# Substitutions in a nanobody against a Eubacteriales nucleotidyltransferase domain-containing protein

The site on this Eubacteriales nucleotidyltransferase domain-containing protein poses a problem of mixed chemistry. Its helices set lysines and glutamates beside aromatic and aliphatic side chains, so a binder must cover nonpolar surface while accommodating charges that are costly to remove from water. Every effect on binding described here, like every structure, comes from computation rather than measurement.

Target sequence: MRSVEFKYMNLVKAYNKLKEVSELYDGSNEIIRDSLIQRFEFTYELTHKTLREFMKYLGVTLDNSFPRTIFKKAYVNNLISSEEIWINLLEDRNCTSHIYNENLASEVAERIVKDYVPAIEELVEKLEKLL

Starting nanobody (VHH): QVQLQESGGGLVQPGGSLRLSCAASGFTISDSPMSWVRQAPGEGREWVSDILADDDLTFYADSVKGRFTIARDNVKNTLYLLMDSLKSDDTAVYYCAREVRVTIRGGSEYGHWGQGTQVTVSS

Modelled complex:
Amino acid sequence: MRSVEFKYMNLVKAYNKLKEVSELYDGSNEIIRDSLIQRFEFTYELTHKTLREFMKYLGVTLDNSFPRTIFKKAYVNNLISSEEIWINLLEDRNCTSHIYNENLASEVAERIVKDYVPAIEELVEKLEKLL
Amino acid sequence: QVQLQESGGGLVQPGGSLRLSCAASGFTISDSPMSWVRQAPGEGREWVSDILADDDLTFYADSVKGRFTIARDNVKNTLYLLMDSLKSDDTAVYYCAREVRVTIRGGSEYGHWGQGTQVTVSS
Repeated sequence: MRSVEFKYMNLVKAYNKLKEVSELYDGSNEIIRDSLIQRFEFTYELTHKTLREFMKYLGVTLDNSFPRTIFKKAYVNNLISSEEIWINLLEDRNCTSHIYNENLASEVAERIVKDYVPAIEELVEKLEKLL
Repeated sequence: QVQLQESGGGLVQPGGSLRLSCAASGFTISDSPMSWVRQAPGEGREWVSDILADDDLTFYADSVKGRFTIARDNVKNTLYLLMDSLKSDDTAVYYCAREVRVTIRGGSEYGHWGQGTQVTVSS
């Protein structure tokens, strides 16, 4: 399946870039923090696109393409283990273009490293088994 | 048969510009992530830039960010690397490569490579 295969490769590529910078992040370097947030934004966009393609590939009907609907279906289909983490991820993603506060940027970066990178890794591993 | 053919290299002065081309045949260039990778004399291969499959999202090595631009022309089935503000450290053989597998922890597997084009930056 060419479409799901190249969507998956795109996601893994973005995830790998995000993982690399997450391993450098220790809270002390604003350049690394801003790179982490930017790579998180890219990886989220590819996650959304890839999940849509996998739902089509699996024959899962979506009522709409809104992220909350996709994450609920992903949870029901055992592609993610926590709907709550993915809702928090969506909320933080929606705020990243409006972060003008250094404290908020650091709080989002901490959640990316602690919660969101592991959640995306879990998804990537589960999707690989479906190809 | 998949083939990649680079062209557009040459000798250029520091601060100059070049456009590298990579003509693809045997596959649709937008159906795979594509990369530019370079190898300086006596050095290992260094990743330069990526463009994602069927997407305009691009990534760059820190050493070239802001100076190089990767682009794709789907009508001509051709990958480009637009290089501006060239430095002596950019001297290398430049390869385009087709990714056929990407694994967690940074593993890009390139299934197909071009023959390379030489870029030399010297005063």

Numbering is sequential along each chain and follows no antibody scheme. At the start, binder residues D50 and E99 form salt bridges with target K13. CDR2 lies against target F6, N10, F42 and L46, while CDR3 extends across M9 and V12 to Y15 and V124. Each step modifies the baseline, the best design so far, and is compared with it.

Step 1. Following R98W and I104L, the nanobody is predicted to bind far more weakly. In CDR3, R98 has no steady target contact, whereas I104 rests against target Y15, V124 and E125. The variant cannot be placed reliably on the target. A bulky tryptophan at the loop's base may disturb its shape, but that effect cannot be separated from the altered branching at 104.

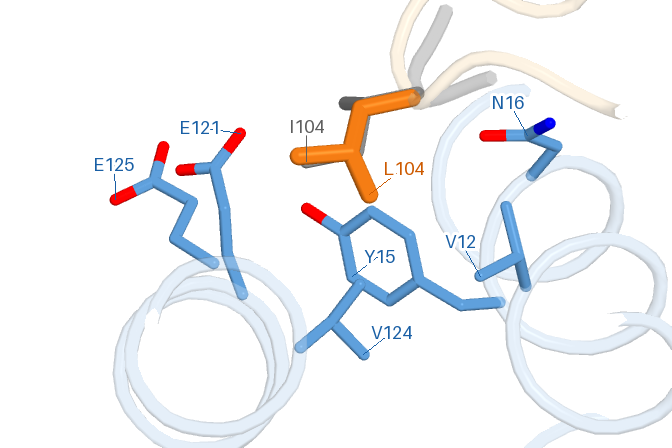
I104L is shown near target Y15, V124 and E125, with the old side chain gray, the new one orange and target residues blue. Only one of the repeated predictions is pictured each time, with dashes for its possible hydrogen bonds; the discussion ignores those that don't recur across predictions.

Step 2. With S32W, predicted binding goes down. The CDR1 serine makes no persistent contact, while tryptophan lies against target F6. Neighbouring binder P33 also gains F6 but loses target K13, suggesting that the large ring is accommodated by an unfavorable shift of the loop.

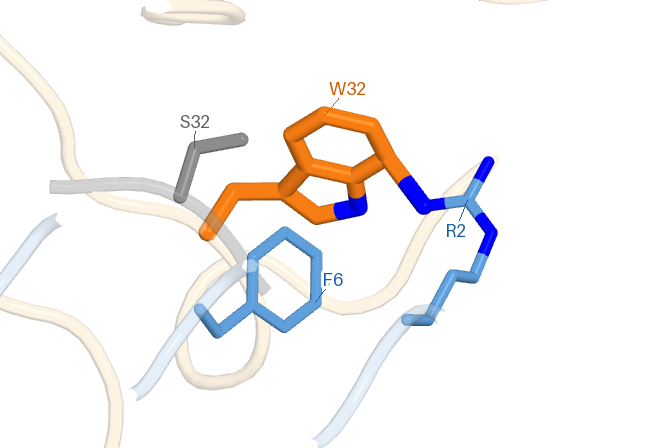
S32W is shown with target R2 and F6.

Step 3. As long as S32K and V100T are included, the binder is expected to fall far below the baseline. Beforehand, S32 has no steady partner and V100 in CDR3 only grazes target M9; afterwards, no dependable binding arrangement emerges. Added positive charge near a lysine-rich surface could be responsible, as could a more polar residue within CDR3.

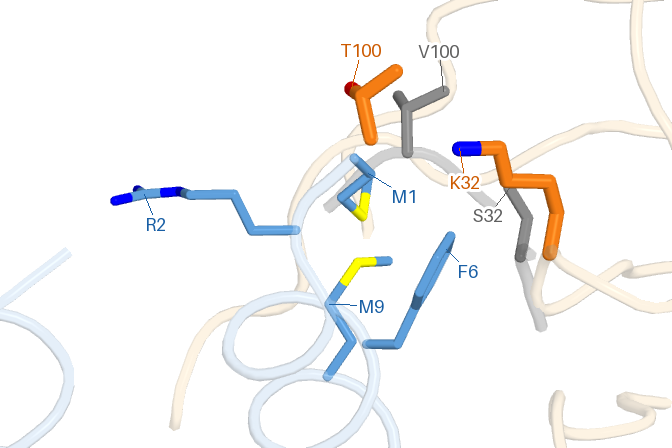
S32K and V100T are shown with target M1, R2, F6 and M9.

Step 4. Following D50G and I104N, the modelled binder binds more weakly. Glycine in CDR2 gives up the packing and salt bridge with target K13 and merely brushes F6. Asparagine keeps none of the isoleucine's contacts with target Y15, V124 and E125. The nanobody sits differently on the target, plausibly because a charged anchor and a nonpolar one disappear together.

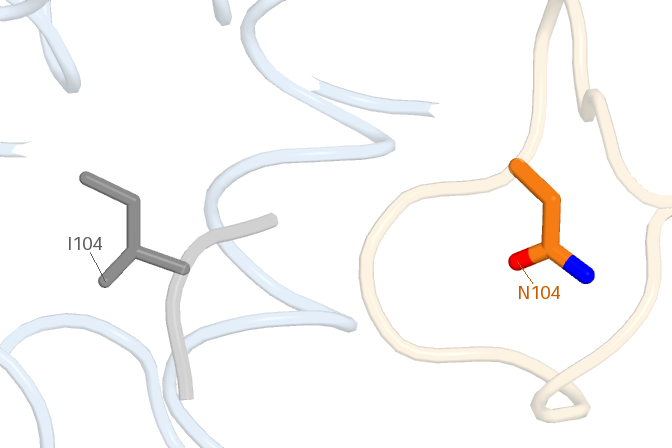
I104N is shown with the old binder laid onto the new pose and no target residue close enough to draw.

Step 5. With L52F, computed binding stays about where it was. This CDR2 leucine contacts target N10, K13 and L46, and phenylalanine keeps these and adds A14. Elsewhere, binder W47 loses target K17, binder F59 loses A14, and binder S108 loses its hydrogen bond to K13. Gains and losses appear to cancel, and the starting design remains the baseline.

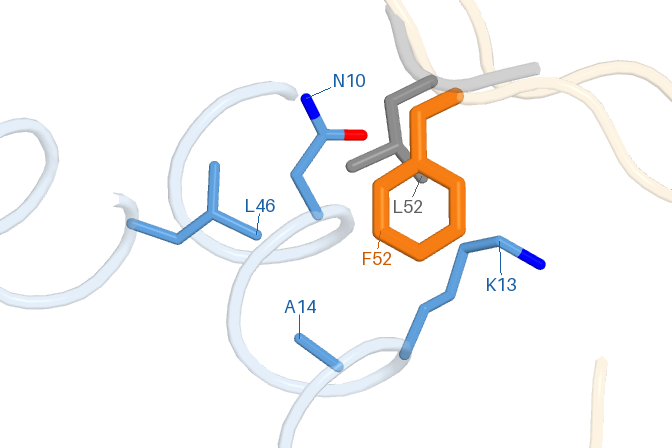
L52F is shown with target N10, K13, A14 and L46.

Step 6. With D55E included, the binder is predicted to outbind the baseline. Glutamate preserves this CDR2 position's salt bridge with target K49 and adds packing against L46, although binder S108 loses its hydrogen bond to target K13. The extra methylene probably lets the side chain cover nonpolar surface while still reaching the lysine. D55E is carried forward.

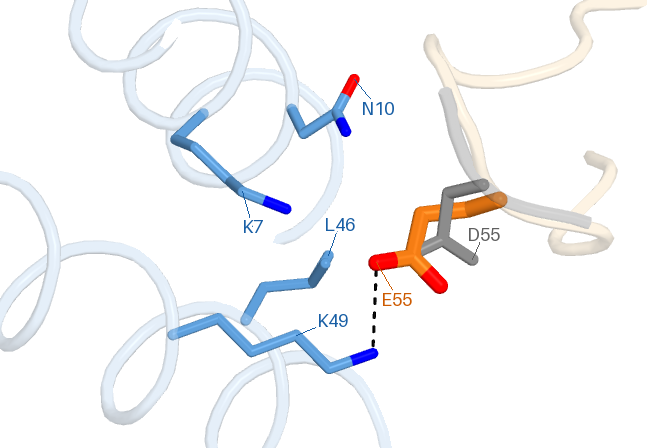
D55E is shown with target K7, N10, L46 and K49.

Step 7. Following P33I and I104V, the nanobody is predicted to bind more strongly. In CDR1, isoleucine keeps the proline's contact with target M9 but not K13, and the shorter V104 only skims the patch around target Y15 and V124. Binder D31 now meets target F6, and binder S108 regains its hydrogen bond to K13, while binder E99 stops packing against that lysine. The loops may settle better overall, but neither substitution can be credited alone. Both join the baseline.

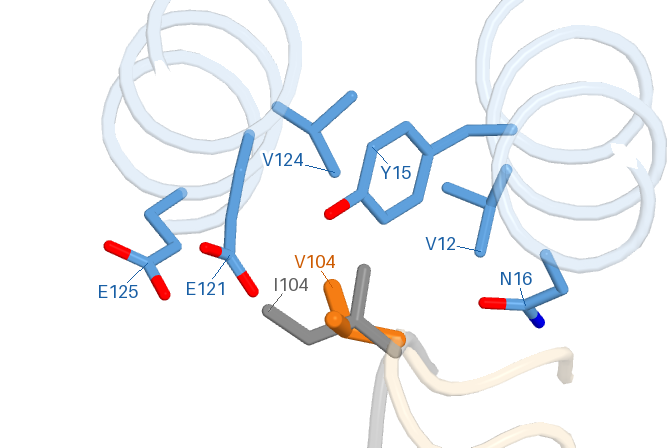
I104V is shown with target V12, Y15, N16, E121, V124 and E125.

Step 8. With E99D, predicted binding drops sharply. The shorter CDR3 side chain still forms a salt bridge with target K13, and binder W47 and F59 even gain contacts with target K17 and A14, respectively. These contacts do not explain the loss, although the shorter reach may strain the loop.

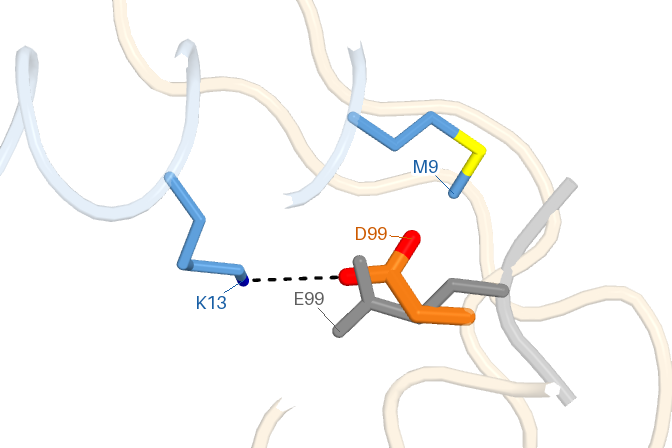
E99D is shown with target M9 and K13.

Step 9. As long as L52D and L57I are present, the binder is expected to underperform the baseline by a wide margin. In CDR2, L52 lies against target N10 and K13, and L57 against target F42; the variant has no reliable placement. Burying a carboxylate where leucine or phenylalanine fits is a likely cost, though the branching of I57 may also contribute.

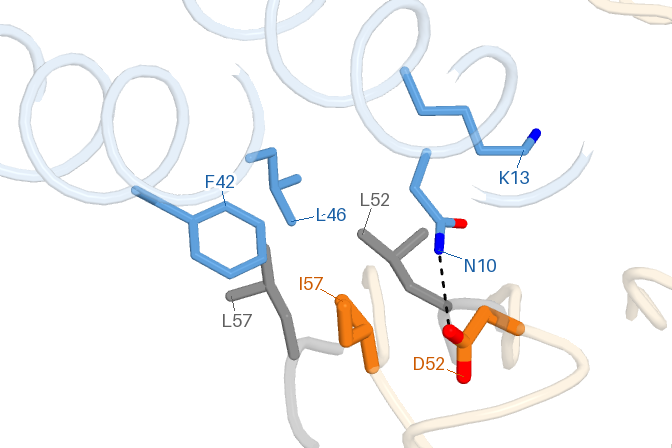
L52D and L57I are shown with target N10, K13, F42 and L46.

Step 10. Following E99M, the modelled binder binds about as strongly as before. Methionine exchanges the salt bridge with target K13 for packing against M9 and K13, whose long hydrocarbon stem can accept a nonpolar partner. Set beside E99D, this suggests that length and flexibility matter more here than charge. The baseline keeps E99.

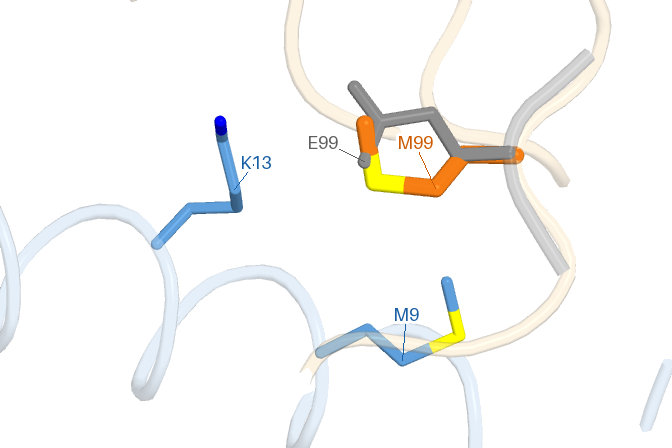
E99M is shown with target M9 and K13.

Step 11. With L57W and V104H, computed binding falls steeply. Tryptophan retains the leucine's contact with target F42. Histidine replaces the valine's glancing contacts with packing against target Y15, V124 and E125, plus a hydrogen bond to E125. The richer contacts leave the decline unexplained; crowding by either ring is one possibility.

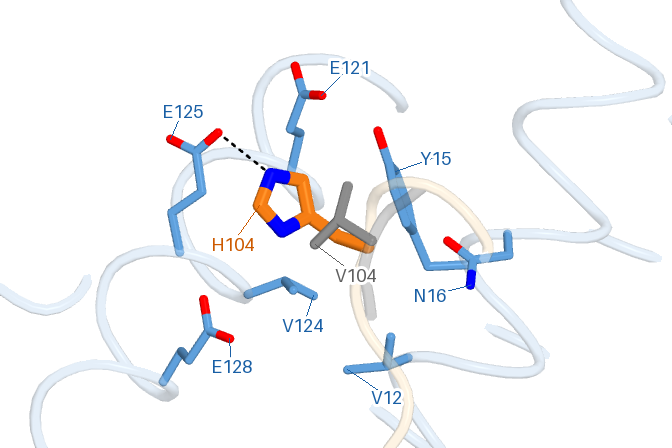
V104H is shown among target residues including Y15, V124 and E125.

Step 12. With E99Y included, the binder is predicted to trail far behind the baseline. A hydrogen bond replaces the salt bridge with target K13, and binder S108 loses its own bond to that lysine. Binder F59 trades target F42 for A14, and binder V104 gains packing against target V124. The rigid ring seems to fit poorly in a space that accepts glutamate or methionine.

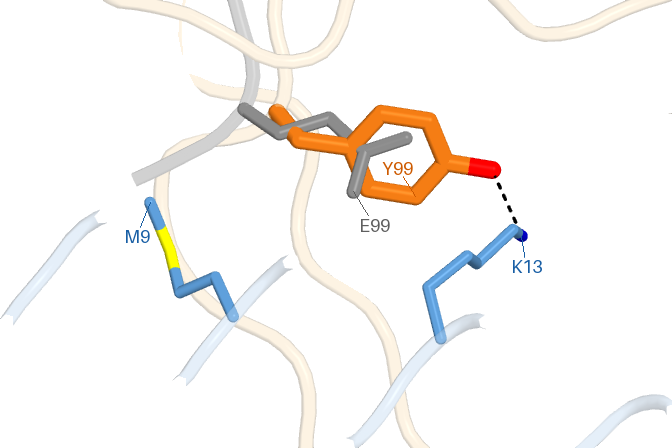
E99Y is shown with target M9 and K13.

Step 13. Following A53N and E55Q, the nanobody is expected to bind far more weakly. In CDR2, A53 lies against target F6 and hydrogen-bonds through its backbone to N10; asparagine still bonds to N10 but loses F6. Neutral glutamine forfeits the salt bridge with target K49 and the packing against L46, only grazing E45 and K49. Other contacts rearrange, and a new salt bridge from binder D54 to target K7 apparently fails to compensate. Either substitution could dominate the loss.

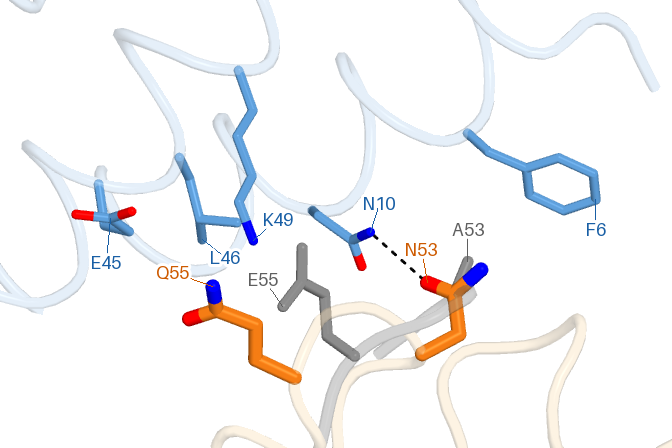
E55Q and A53N are shown with target F6, N10, E45, L46 and K49.

Step 14. With E55S, predicted binding goes down. Serine makes only slight contact with target N10, abandoning the packing against L46 and K49 and the salt bridge with the latter. Together with D55E, this suggests that the position benefits from both reach and negative charge.

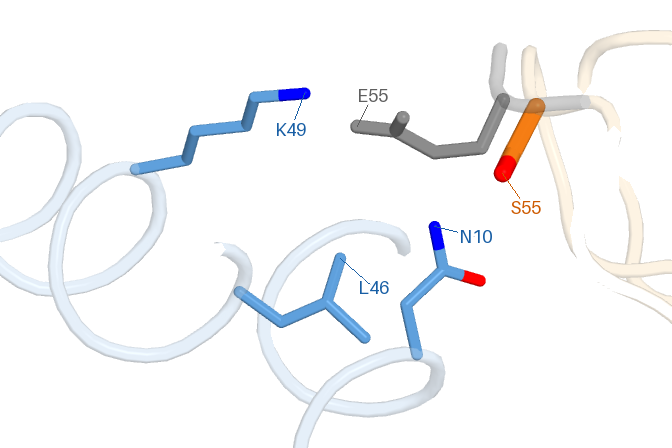
E55S is shown with target N10, L46 and K49.

Step 15. As long as E109I is included, the binder is expected to underperform the baseline. Neither side chain at this CDR3 position contacts the target steadily, so direct contacts offer no explanation. An effect on loop shape or overall charge is possible.

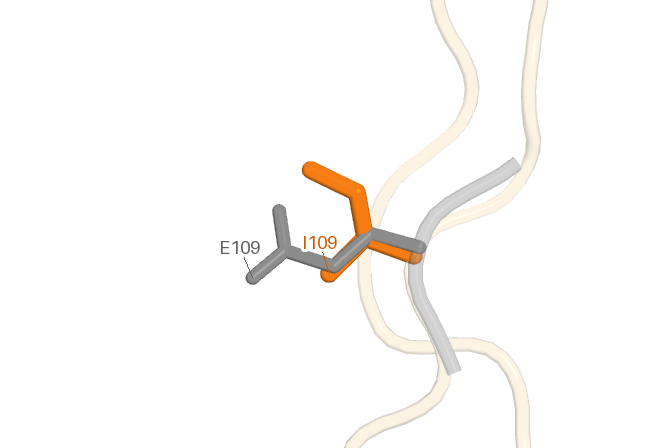
E109I is shown with no target residue close enough to draw.

Step 16. Following V102K, the modelled binder binds far more weakly. The CDR3 valine nestles against target M9, V12 and K13, whereas lysine keeps only the V12 packing and brings its positive charge close to K13. Binder T103 loses its backbone hydrogen bond to target N16, and binder F59 loses target F42. Repulsion and lost packing probably outweigh new CDR3 contacts with target V124 and E125.

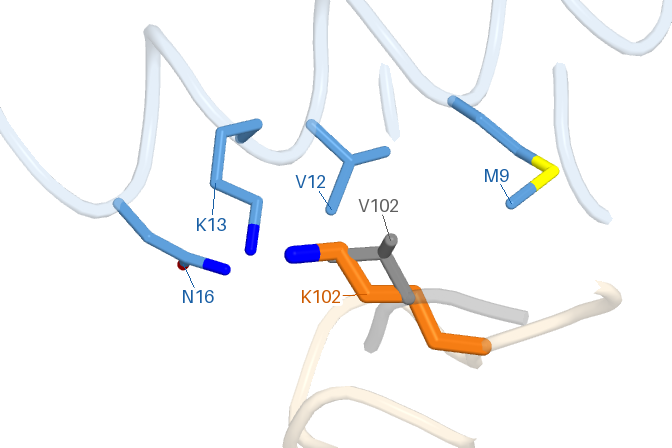
V102K is shown with target M9, V12, K13 and N16.

The best design overall is the baseline set at step 7. It carries P33I, D55E and I104V and is predicted to bind far more strongly than the start, with a confidently modelled interface.

Final sequence: QVQLQESGGGLVQPGGSLRLSCAASGFTISDSIMSWVRQAPGEGREWVSDILADEDLTFYADSVKGRFTIARDNVKNTLYLLMDSLKSDDTAVYYCAREVRVTVRGGSEYGHWGQGTQVTVSS

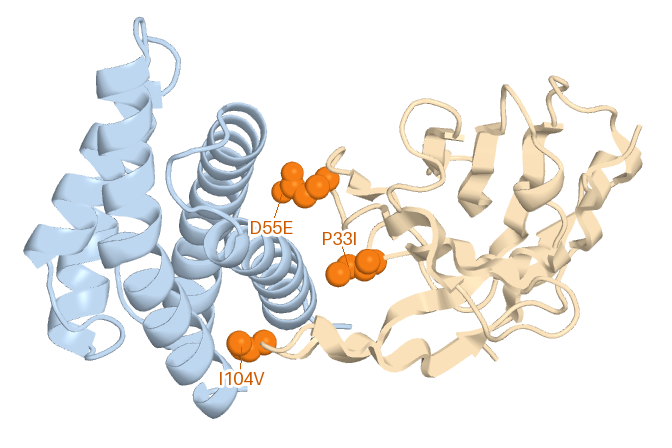
The final complex is shown with the target pale blue, the binder pale orange and the side chains of P33I, D55E and I104V as orange spheres.

The predictions favor a binder that surrounds target K13, with a carboxylate at 50, a hydrogen bond from S108, a hydrophobic residue at 52 and valine at 102. Binder position 99 appears to need a long, flexible side chain, with glutamate and methionine serving about equally. At 55, glutamate is preferred, spanning target L46 and K49. Binder D31, A53 and D54 cover target F6, and binder L57 and F59 cover target F42. Isoleucine at 33, against target M9, and valine at 104 are favored as a pair.

The predictions disfavor lysine at binder position 102, aspartate or tyrosine at 99, serine at 55, tryptophan at 32 and isoleucine at 109. Paired substitutions also caution, less specifically, against removing the side chain at 50, adding charge at 52 or enlarging 53 and 57. On this surface, added contacts alone are a poor guide to predicted binding.